The target is the polyketide cyclase/dehydrase from Sphingobium cloacae.

Target sequence: MAQIEESAELNRNADDAWRAFGAWEAVADWHPMLERVEADGNQPGARRRAYTKDGQEQVERLVSRDEASRSYRYAMVETGLPVENYMAEFRIDAVDADHSKVTWTARFDEIGRKGEGAEAVRGFFEAGVKALASSCPSSGI

Starting nanobody, numbered sequentially along the chain: QVQLQESGGGLVQAGGSLRLSCAASGSTLDIIAMTWYRQAPGKQREWVATMLIKGRKVYASSVEGRFTLSRDNAKNTVYLQMNSLKPEDTAVYYCNLGDKTDAYWGQGTQVTVSS

Co-folded model of the target and the binder:
Amino acid sequence: MAQIEESAELNRNADDAWRAFGAWEAVADWHPMLERVEADGNQPGARRRAYTKDGQEQVERLVSRDEASRSYRYAMVETGLPVENYMAEFRIDAVDADHSKVTWTARFDEIGRKGEGAEAVRGFFEAGVKALASSCPSSGI
Amino acid sequence: QVQLQESGGGLVQAGGSLRLSCAASGSTLDIIAMTWYRQAPGKQREWVATMLIKGRKVYASSVEGRFTLSRDNAKNTVYLQMNSLKPEDTAVYYCNLGDKTDAYWGQGTQVTVSS
């Protein structure tokens, strides 16, 4: 079983960050690898189809959403990635009154070549959290 | 070299309006977001509003409903329309451009709201 975790600090309080980035249906608004997302809802059980800029598609299902902990969990329904039993969590934790931390984690079983699935997921999560950090810069040049 | 120039600040009475502009010029970058921050004397820099990579607009709760982002792609400029201004909106407003690796700041434009 593989585990991936990527995180970044955000110069934005957790509630504002969650409101900006925590919408299940809107991940393509900020993730640089995504062309678009089509979702059929925003509650547990909803599905989203994510289209990458390189022409890949993933269908994911929202498993749970918790506004109090500023987190949601999701599973894959259809994927070309060499992974099975995929479960991920996107969460935003308060660091202090004006700062937060985004953490994006996943657990899954790899199929086929060792490390191929983990590298793909890590690359996607890393690009995402870096983009969020760039959207919330801590200081000027 | 990326350069950001804010403009449109000034003195206005409470209840009034101003439109701030942030014009970007210089080298091409992989732009992730353009953000407005503000800083009042003696306070930390406060997030105001962000336009994300695909044009989605997000606002701090303190300004939502009063402030509106827009852009003019031909001029490579983002605007902040500020309506129903209050004395507590008095601050220097900074434009920020974030790319994959760096953040770029303008020099700021003063907004003063008198009661």

All structures and binding effects here are model predictions, and experiments might show otherwise.

The first variant, R56H in the binder's CDR2, ranked lower than the starting design. Neither could be placed reliably on the target, so contacts could not explain the difference. Arg56 stayed.

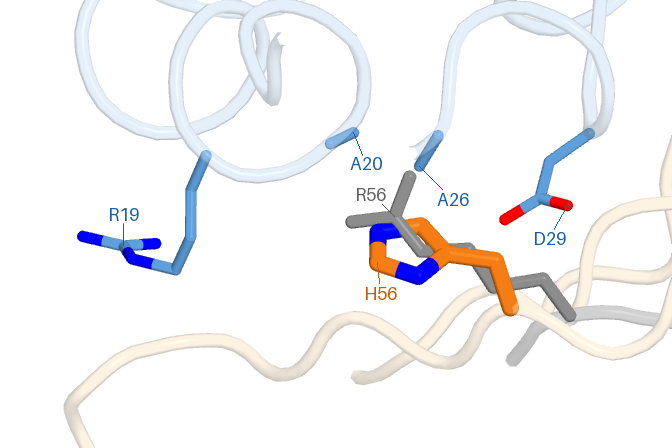
R56H near target Arg19, Ala20, Ala26 and Asp29, with the old side chain gray, the new one orange and target residues blue. In every panel, a dashed line is a polar contact in that particular model; a bond that most other predictions lack is treated as absent in the text.

L52F, also in CDR2, was predicted to boost binding and became the working design. The nanobody now had a credible pose, with Phe52 resting against target Phe21 and Asp29. The broad aromatic ring probably covered this helical surface better than leucine had.

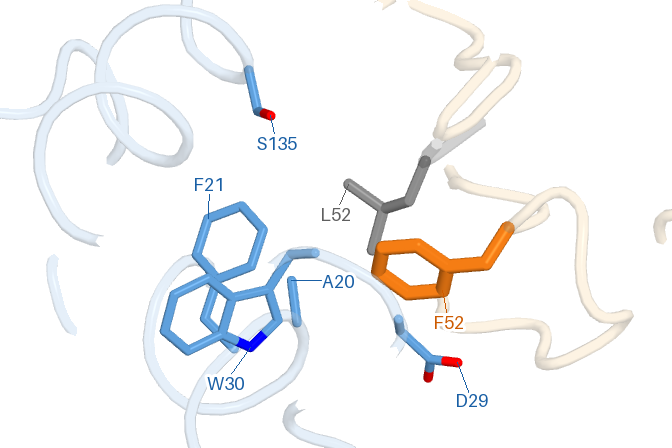
L52F with target Phe21, Asp29 and Trp30.

The variant V58L+T101I ranked worse and was dropped. In CDR2, Leu58 lay against target Ala20 as valine had, and in CDR3, Ile101 only grazed target Ser134, like threonine before it. Neither gained a partner, while binder Arg56 lost its packing against target Ala26.

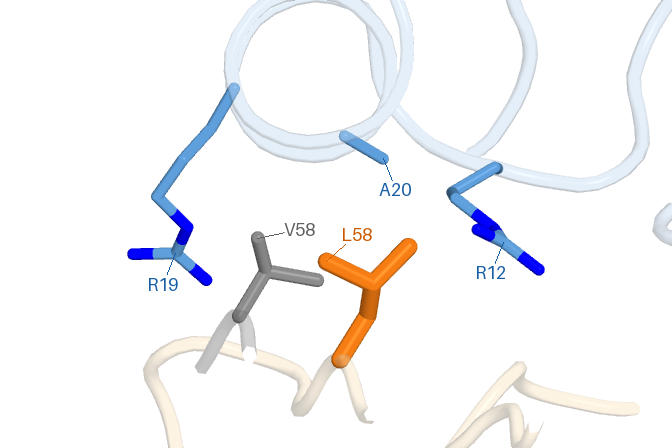
V58L with target Arg12, Arg19 and Ala20.

F52D+K54L ranked far lower than the working design. Phe52 had covered target Phe21 and Asp29, and Lys54, nearby in CDR2, had hydrogen-bonded to the backbone of target Ala28 and Glu35. With both the ring and the amine gone, no dependable pose remained, though either edit could have been responsible.

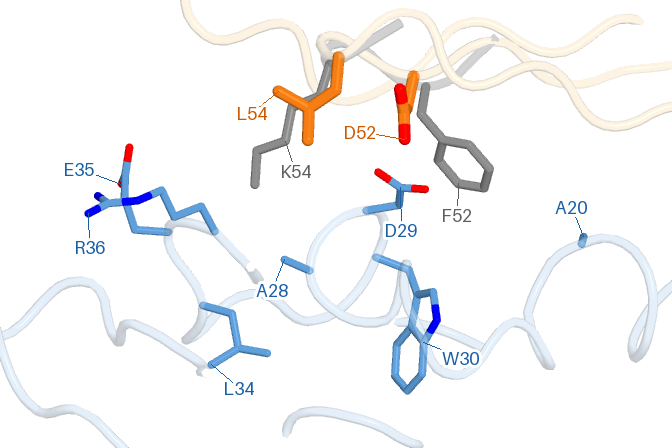
F52D+K54L laid onto the earlier design's pose, with target Ala28, Asp29 and Glu35.

V58W was predicted to diminish binding greatly. Val58 had sat against target Ala20, whereas the tryptophan variant could not be placed with confidence. Its double ring was probably too bulky for a position so close to the target helix.

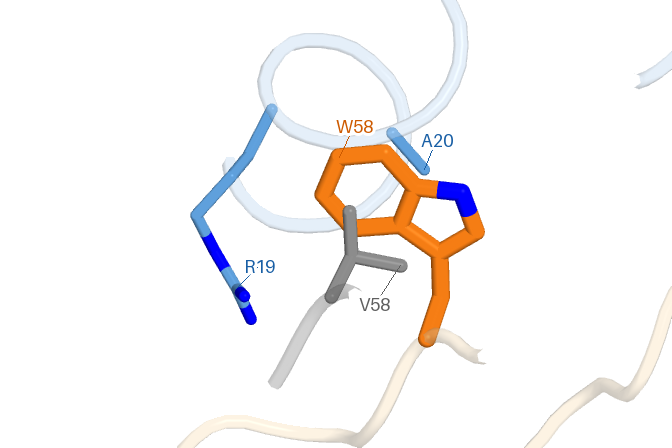
V58W beside target Arg19 and Ala20.

With V58Y, the design ranked worse. Tyr58 reached target Arg19 as well as Ala20 and hydrogen-bonded to the Ala20 backbone, and framework Tyr37 gained a bond to the backbone of target Asn11. However, binder Arg56 lost its bonds to the Arg19 and Ala20 backbone. Like leucine, tyrosine may have crowded the arginine, and Val58 was kept.

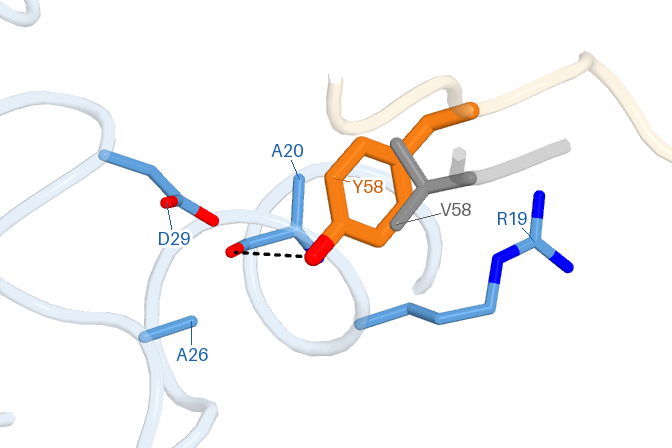
V58Y with target Arg19, Ala20, Ala26 and Asp29.

In CDR1, I32K+A33L ranked higher, and both edits were carried forward. Ile32 had leaned on target Trp30, whereas Lys32 sat near the like charge of target Lys53. Leu33 brushed target Ser135, where alanine had made no lasting contact. Elsewhere, binder Ser61 met target Arg19, while binder Lys54 and Lys100 lost contact with target Ala28 and Pro32, respectively. These changes did not readily explain the gain.

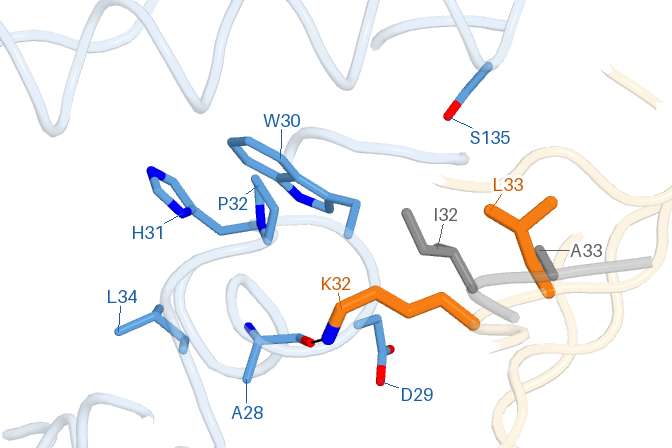
I32K+A33L with target Trp30, His31, Pro32 and Ser135.

K32L left the ranking essentially unchanged and was not adopted. Leucine removed the positive charge near target Lys53 but found no stable partner. This suggested that the preceding gain had not depended on lysine itself.

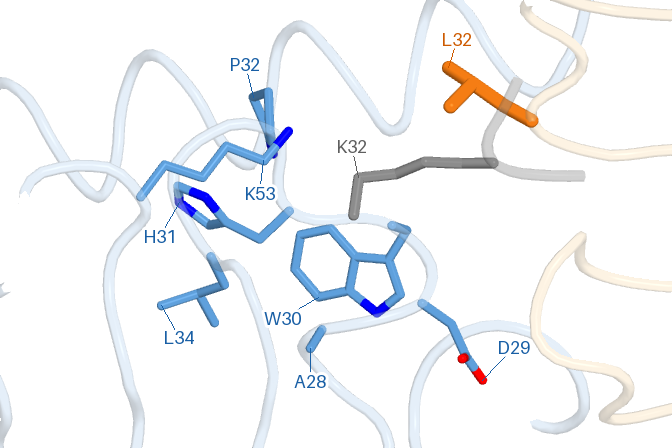
K32L with target Trp30, Leu34 and Lys53.

The CDR3 edit A103N ranked better and entered the working design. Alanine had made no persistent contact, but Asn103 hydrogen-bonded to the backbone of target Ser134 and lay against Pro137. A short amide probably suited this helix end, where backbone groups are often free to take a partner.

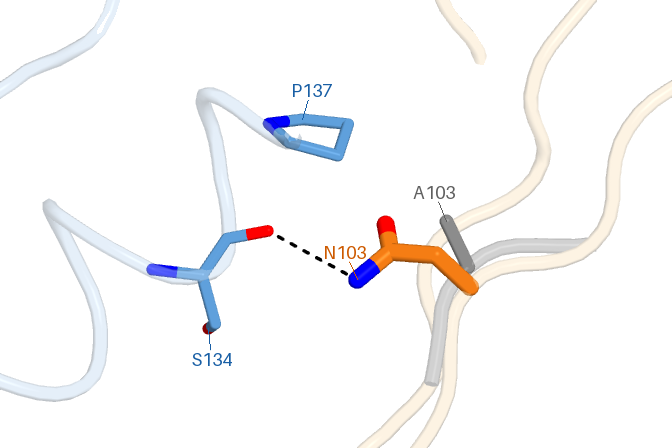
A103N beside target Ser134 and Pro137.

T50S+R56D, both in CDR2, was predicted to diminish binding. Arg56 had bonded to the backbone of target Arg19 and Ala20, lain along Ala26 and Asp29, and formed a salt bridge with Asp29. The variant took a different pose, with Asp56 against target Asn85, paired with Arg107 and near the like-charged Asp109. Binder position 50 traded a light touch on target Arg12 for equally light ones on Val63 and Met87. Charge reversal opposite Asp29 plausibly drove the move, though it was not tested alone.

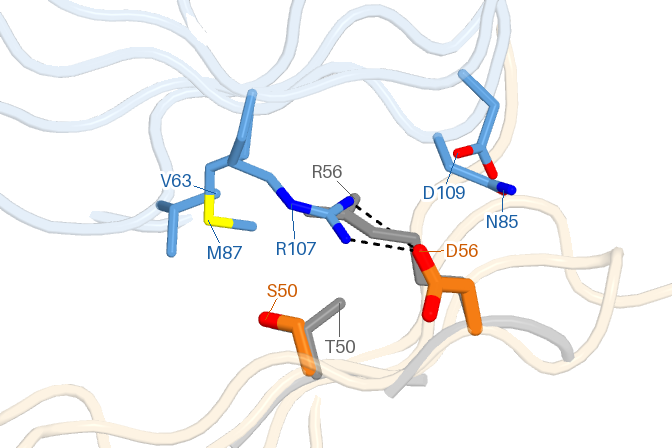
T50S+R56D, with the old binder laid onto the new pose near target Val63, Asn85, Met87, Arg107 and Asp109.

R56H+N103L ranked far worse, and no reliable pose emerged. Histidine lacks the reach and steady charge that Arg56 had brought to target Asp29, and leucine's side chain cannot make the hydrogen bond that Asn103 had made to target Ser134. Both losses may have contributed.

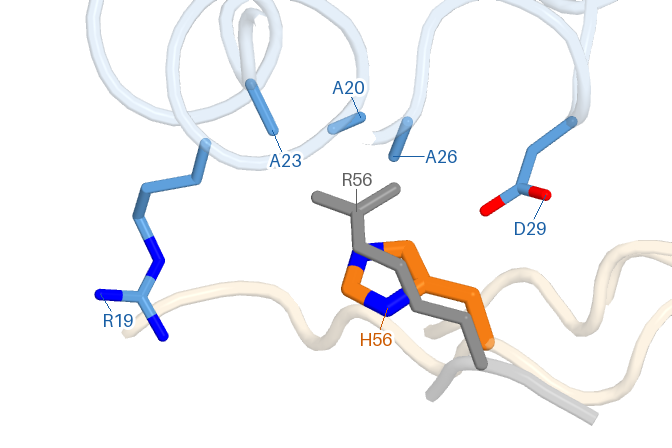
R56H with target Arg19, Ala20, Ala23, Ala26 and Asp29.

For K32G+R56T, predicted binding diminished sharply, and the placement became uncertain. Binder Lys32 had only skimmed target Asp29 and Trp30, so losing the salt bridge and hydrogen bonds of Arg56 seemed the likelier cause. Glycine could also have loosened CDR1.

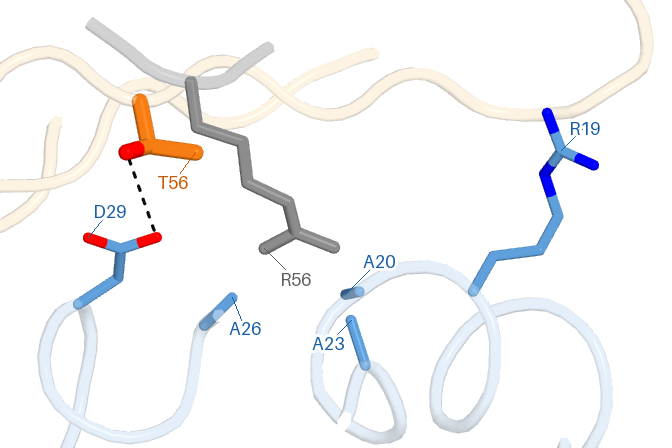
R56T with target Arg19, Ala20, Ala26 and Asp29.

I53R ranked about level with the working design, which kept its isoleucine. Neither side chain at this CDR2 position held a contact with the target, which probably explained why such different chemistry was tolerated.

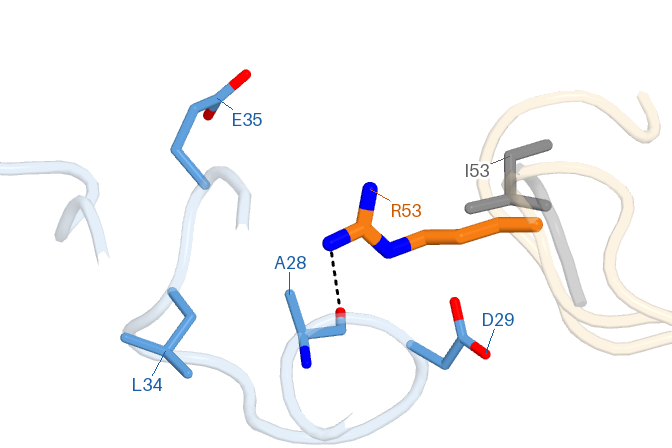
I53R with target Ala28, Asp29, Leu34 and Glu35.

The variant N103F ranked lower. Phe103 spread across target Ser134, Ser135 and Pro137 but gave up the hydrogen bond to the Ser134 backbone. The added packing apparently did not make up for that bond, and Asn103 remained.

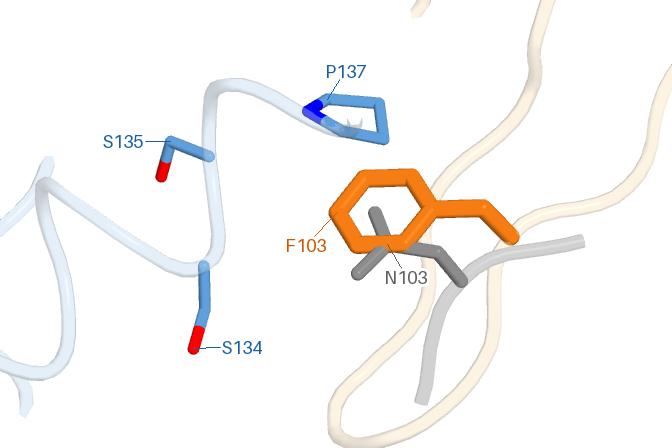
N103F beside target Ser134, Ser135 and Pro137.

F52D on its own ranked far lower, with no trustworthy pose. It removed the ring that had covered target Phe21 and Asp29, and its negative charge would probably have repelled Asp29. This edit could therefore have been enough to account for the earlier F52D+K54L result.

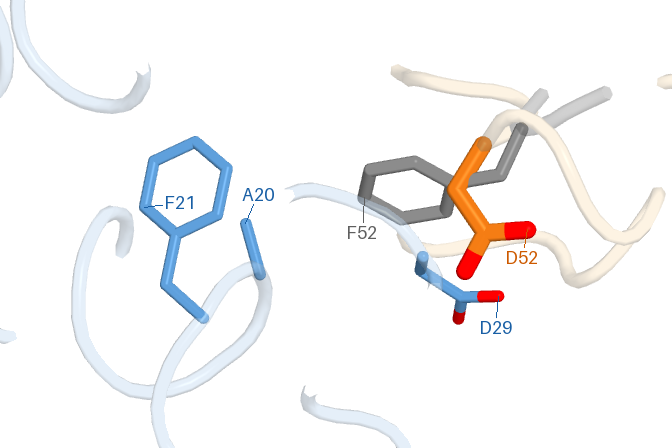
F52D laid onto the earlier design's pose, with target Ala20, Phe21 and Asp29.

F52Y was predicted to diminish binding. Tyr52 still met target Asp29 but no longer Phe21, while binder Glu64 gained packing against target Arg19. The added hydroxyl may have kept the ring from settling against nonpolar Phe21, and Phe52 was retained.

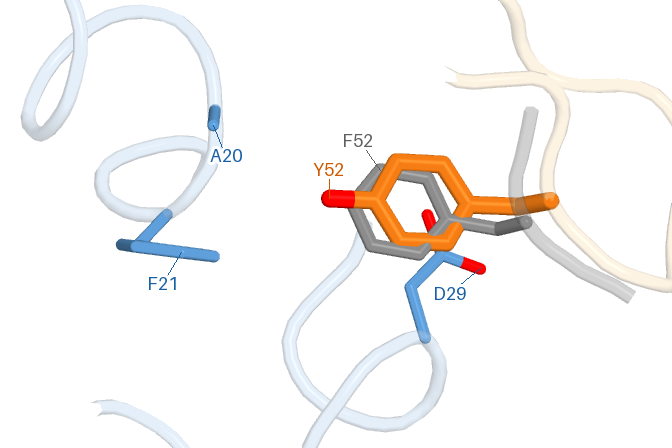
F52Y with target Ala20, Phe21 and Asp29.

K54S+K100G ranked higher and became the working design. Lys54 had bonded to the backbone of target Glu35, whereas Ser54 hydrogen-bonded to target Asp29. In CDR3, Gly100 lightly touched target Ala131 and Ser134, where lysine had lacked a regular partner. Binder Lys32 gained a bond to the target Ala28 backbone, though it again neared target Lys53, and Phe52 extended onto target Ala20. Binder Trp47 left Ala20, and binder Glu64 lost a salt bridge with target Arg19. Removing two long side chains may have let the loops seat more closely, but neither edit could be credited alone.

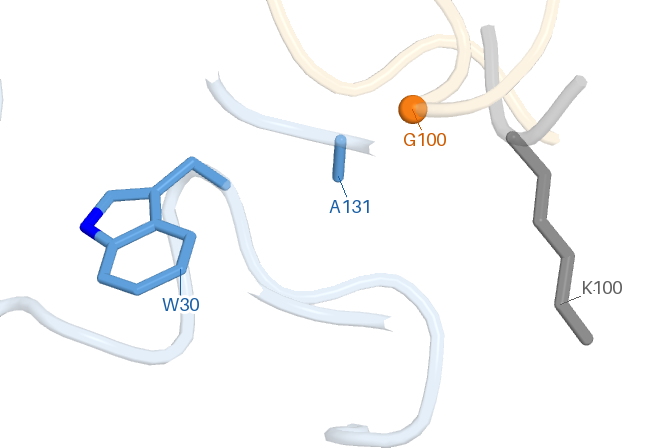
K100G, with the old binder laid onto the new pose near target Trp30 and Ala131.

With F52K+T101H, the design ranked far worse and had no convincing pose. Phe52 had covered target Ala20, Phe21 and Asp29, and the backbone of binder Thr101 had bonded to target Ser134. Loss of the ring would fit the other results at position 52, although the histidine may have added to the damage.

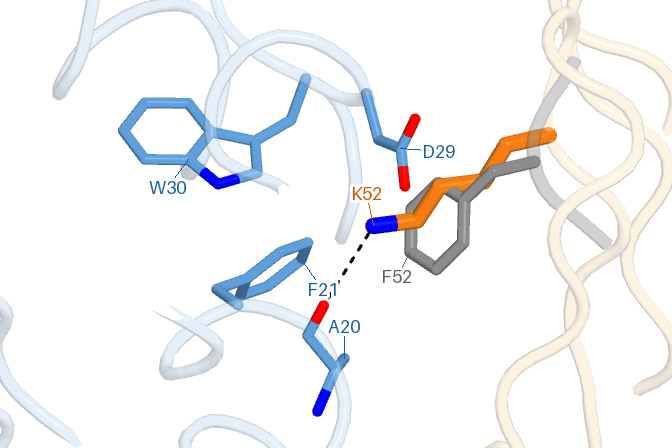
F52K with target Ala20, Phe21, Asp29 and Trp30.

The best design overall carried I32K+A33L+L52F+K54S+K100G+A103N. It ranked far higher than the start and had a confidently predicted interface.

Final sequence: QVQLQESGGGLVQAGGSLRLSCAASGSTLDIKLMTWYRQAPGKQREWVATMFISGRKVYASSVEGRFTLSRDNAKNTVYLQMNSLKPEDTAVYYCNLGDGTDNYWGQGTQVTVSS

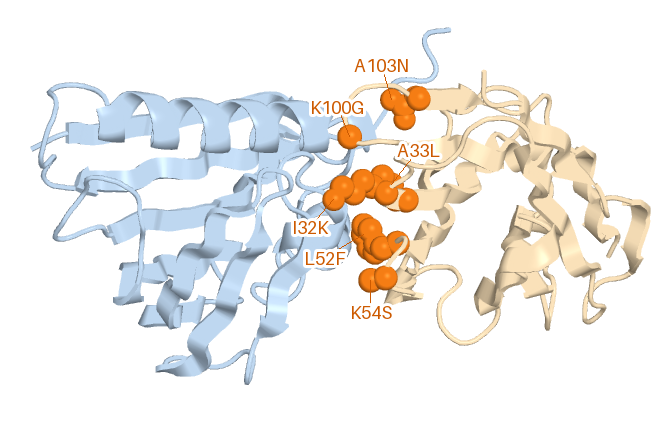
The whole final complex, with the target pale blue, the binder pale orange and the side chains that differ from the start as orange spheres.

The predictions favored a binder whose CDR2 gripped the target between Arg19 and Asp29. That called for a nonpolar aromatic ring at binder position 52, over target Phe21, and an arginine at 56, able to reach both the target's Ala20 backbone and its Asp29. A compact valine suited position 58, and Ser54 added a hydrogen bond to Asp29, though its separate worth was not tested. In CDR3, the predictions favored a small hydrogen-bonding side chain, Asn103, beside target Ser134 and Pro137.

Framework residues, none of them edited, completed the modelled interface: Tyr37 met target Arg12, Ser135 and Pro137, Arg45 met target Ser139, Trp47 met target Arg12 and Asp16, and Trp105 met target Pro137. Binder positions 32 and 53 each tolerated a very different side chain, although Lys32 was tested before it formed its final bonds to the backbone of target Ala28, His31 and Leu34. The predictions disfavored variants with a charge or an added hydroxyl at 52, a replacement for Arg56, a side chain larger than valine at 58, or a hydrophobic one in place of Asn103.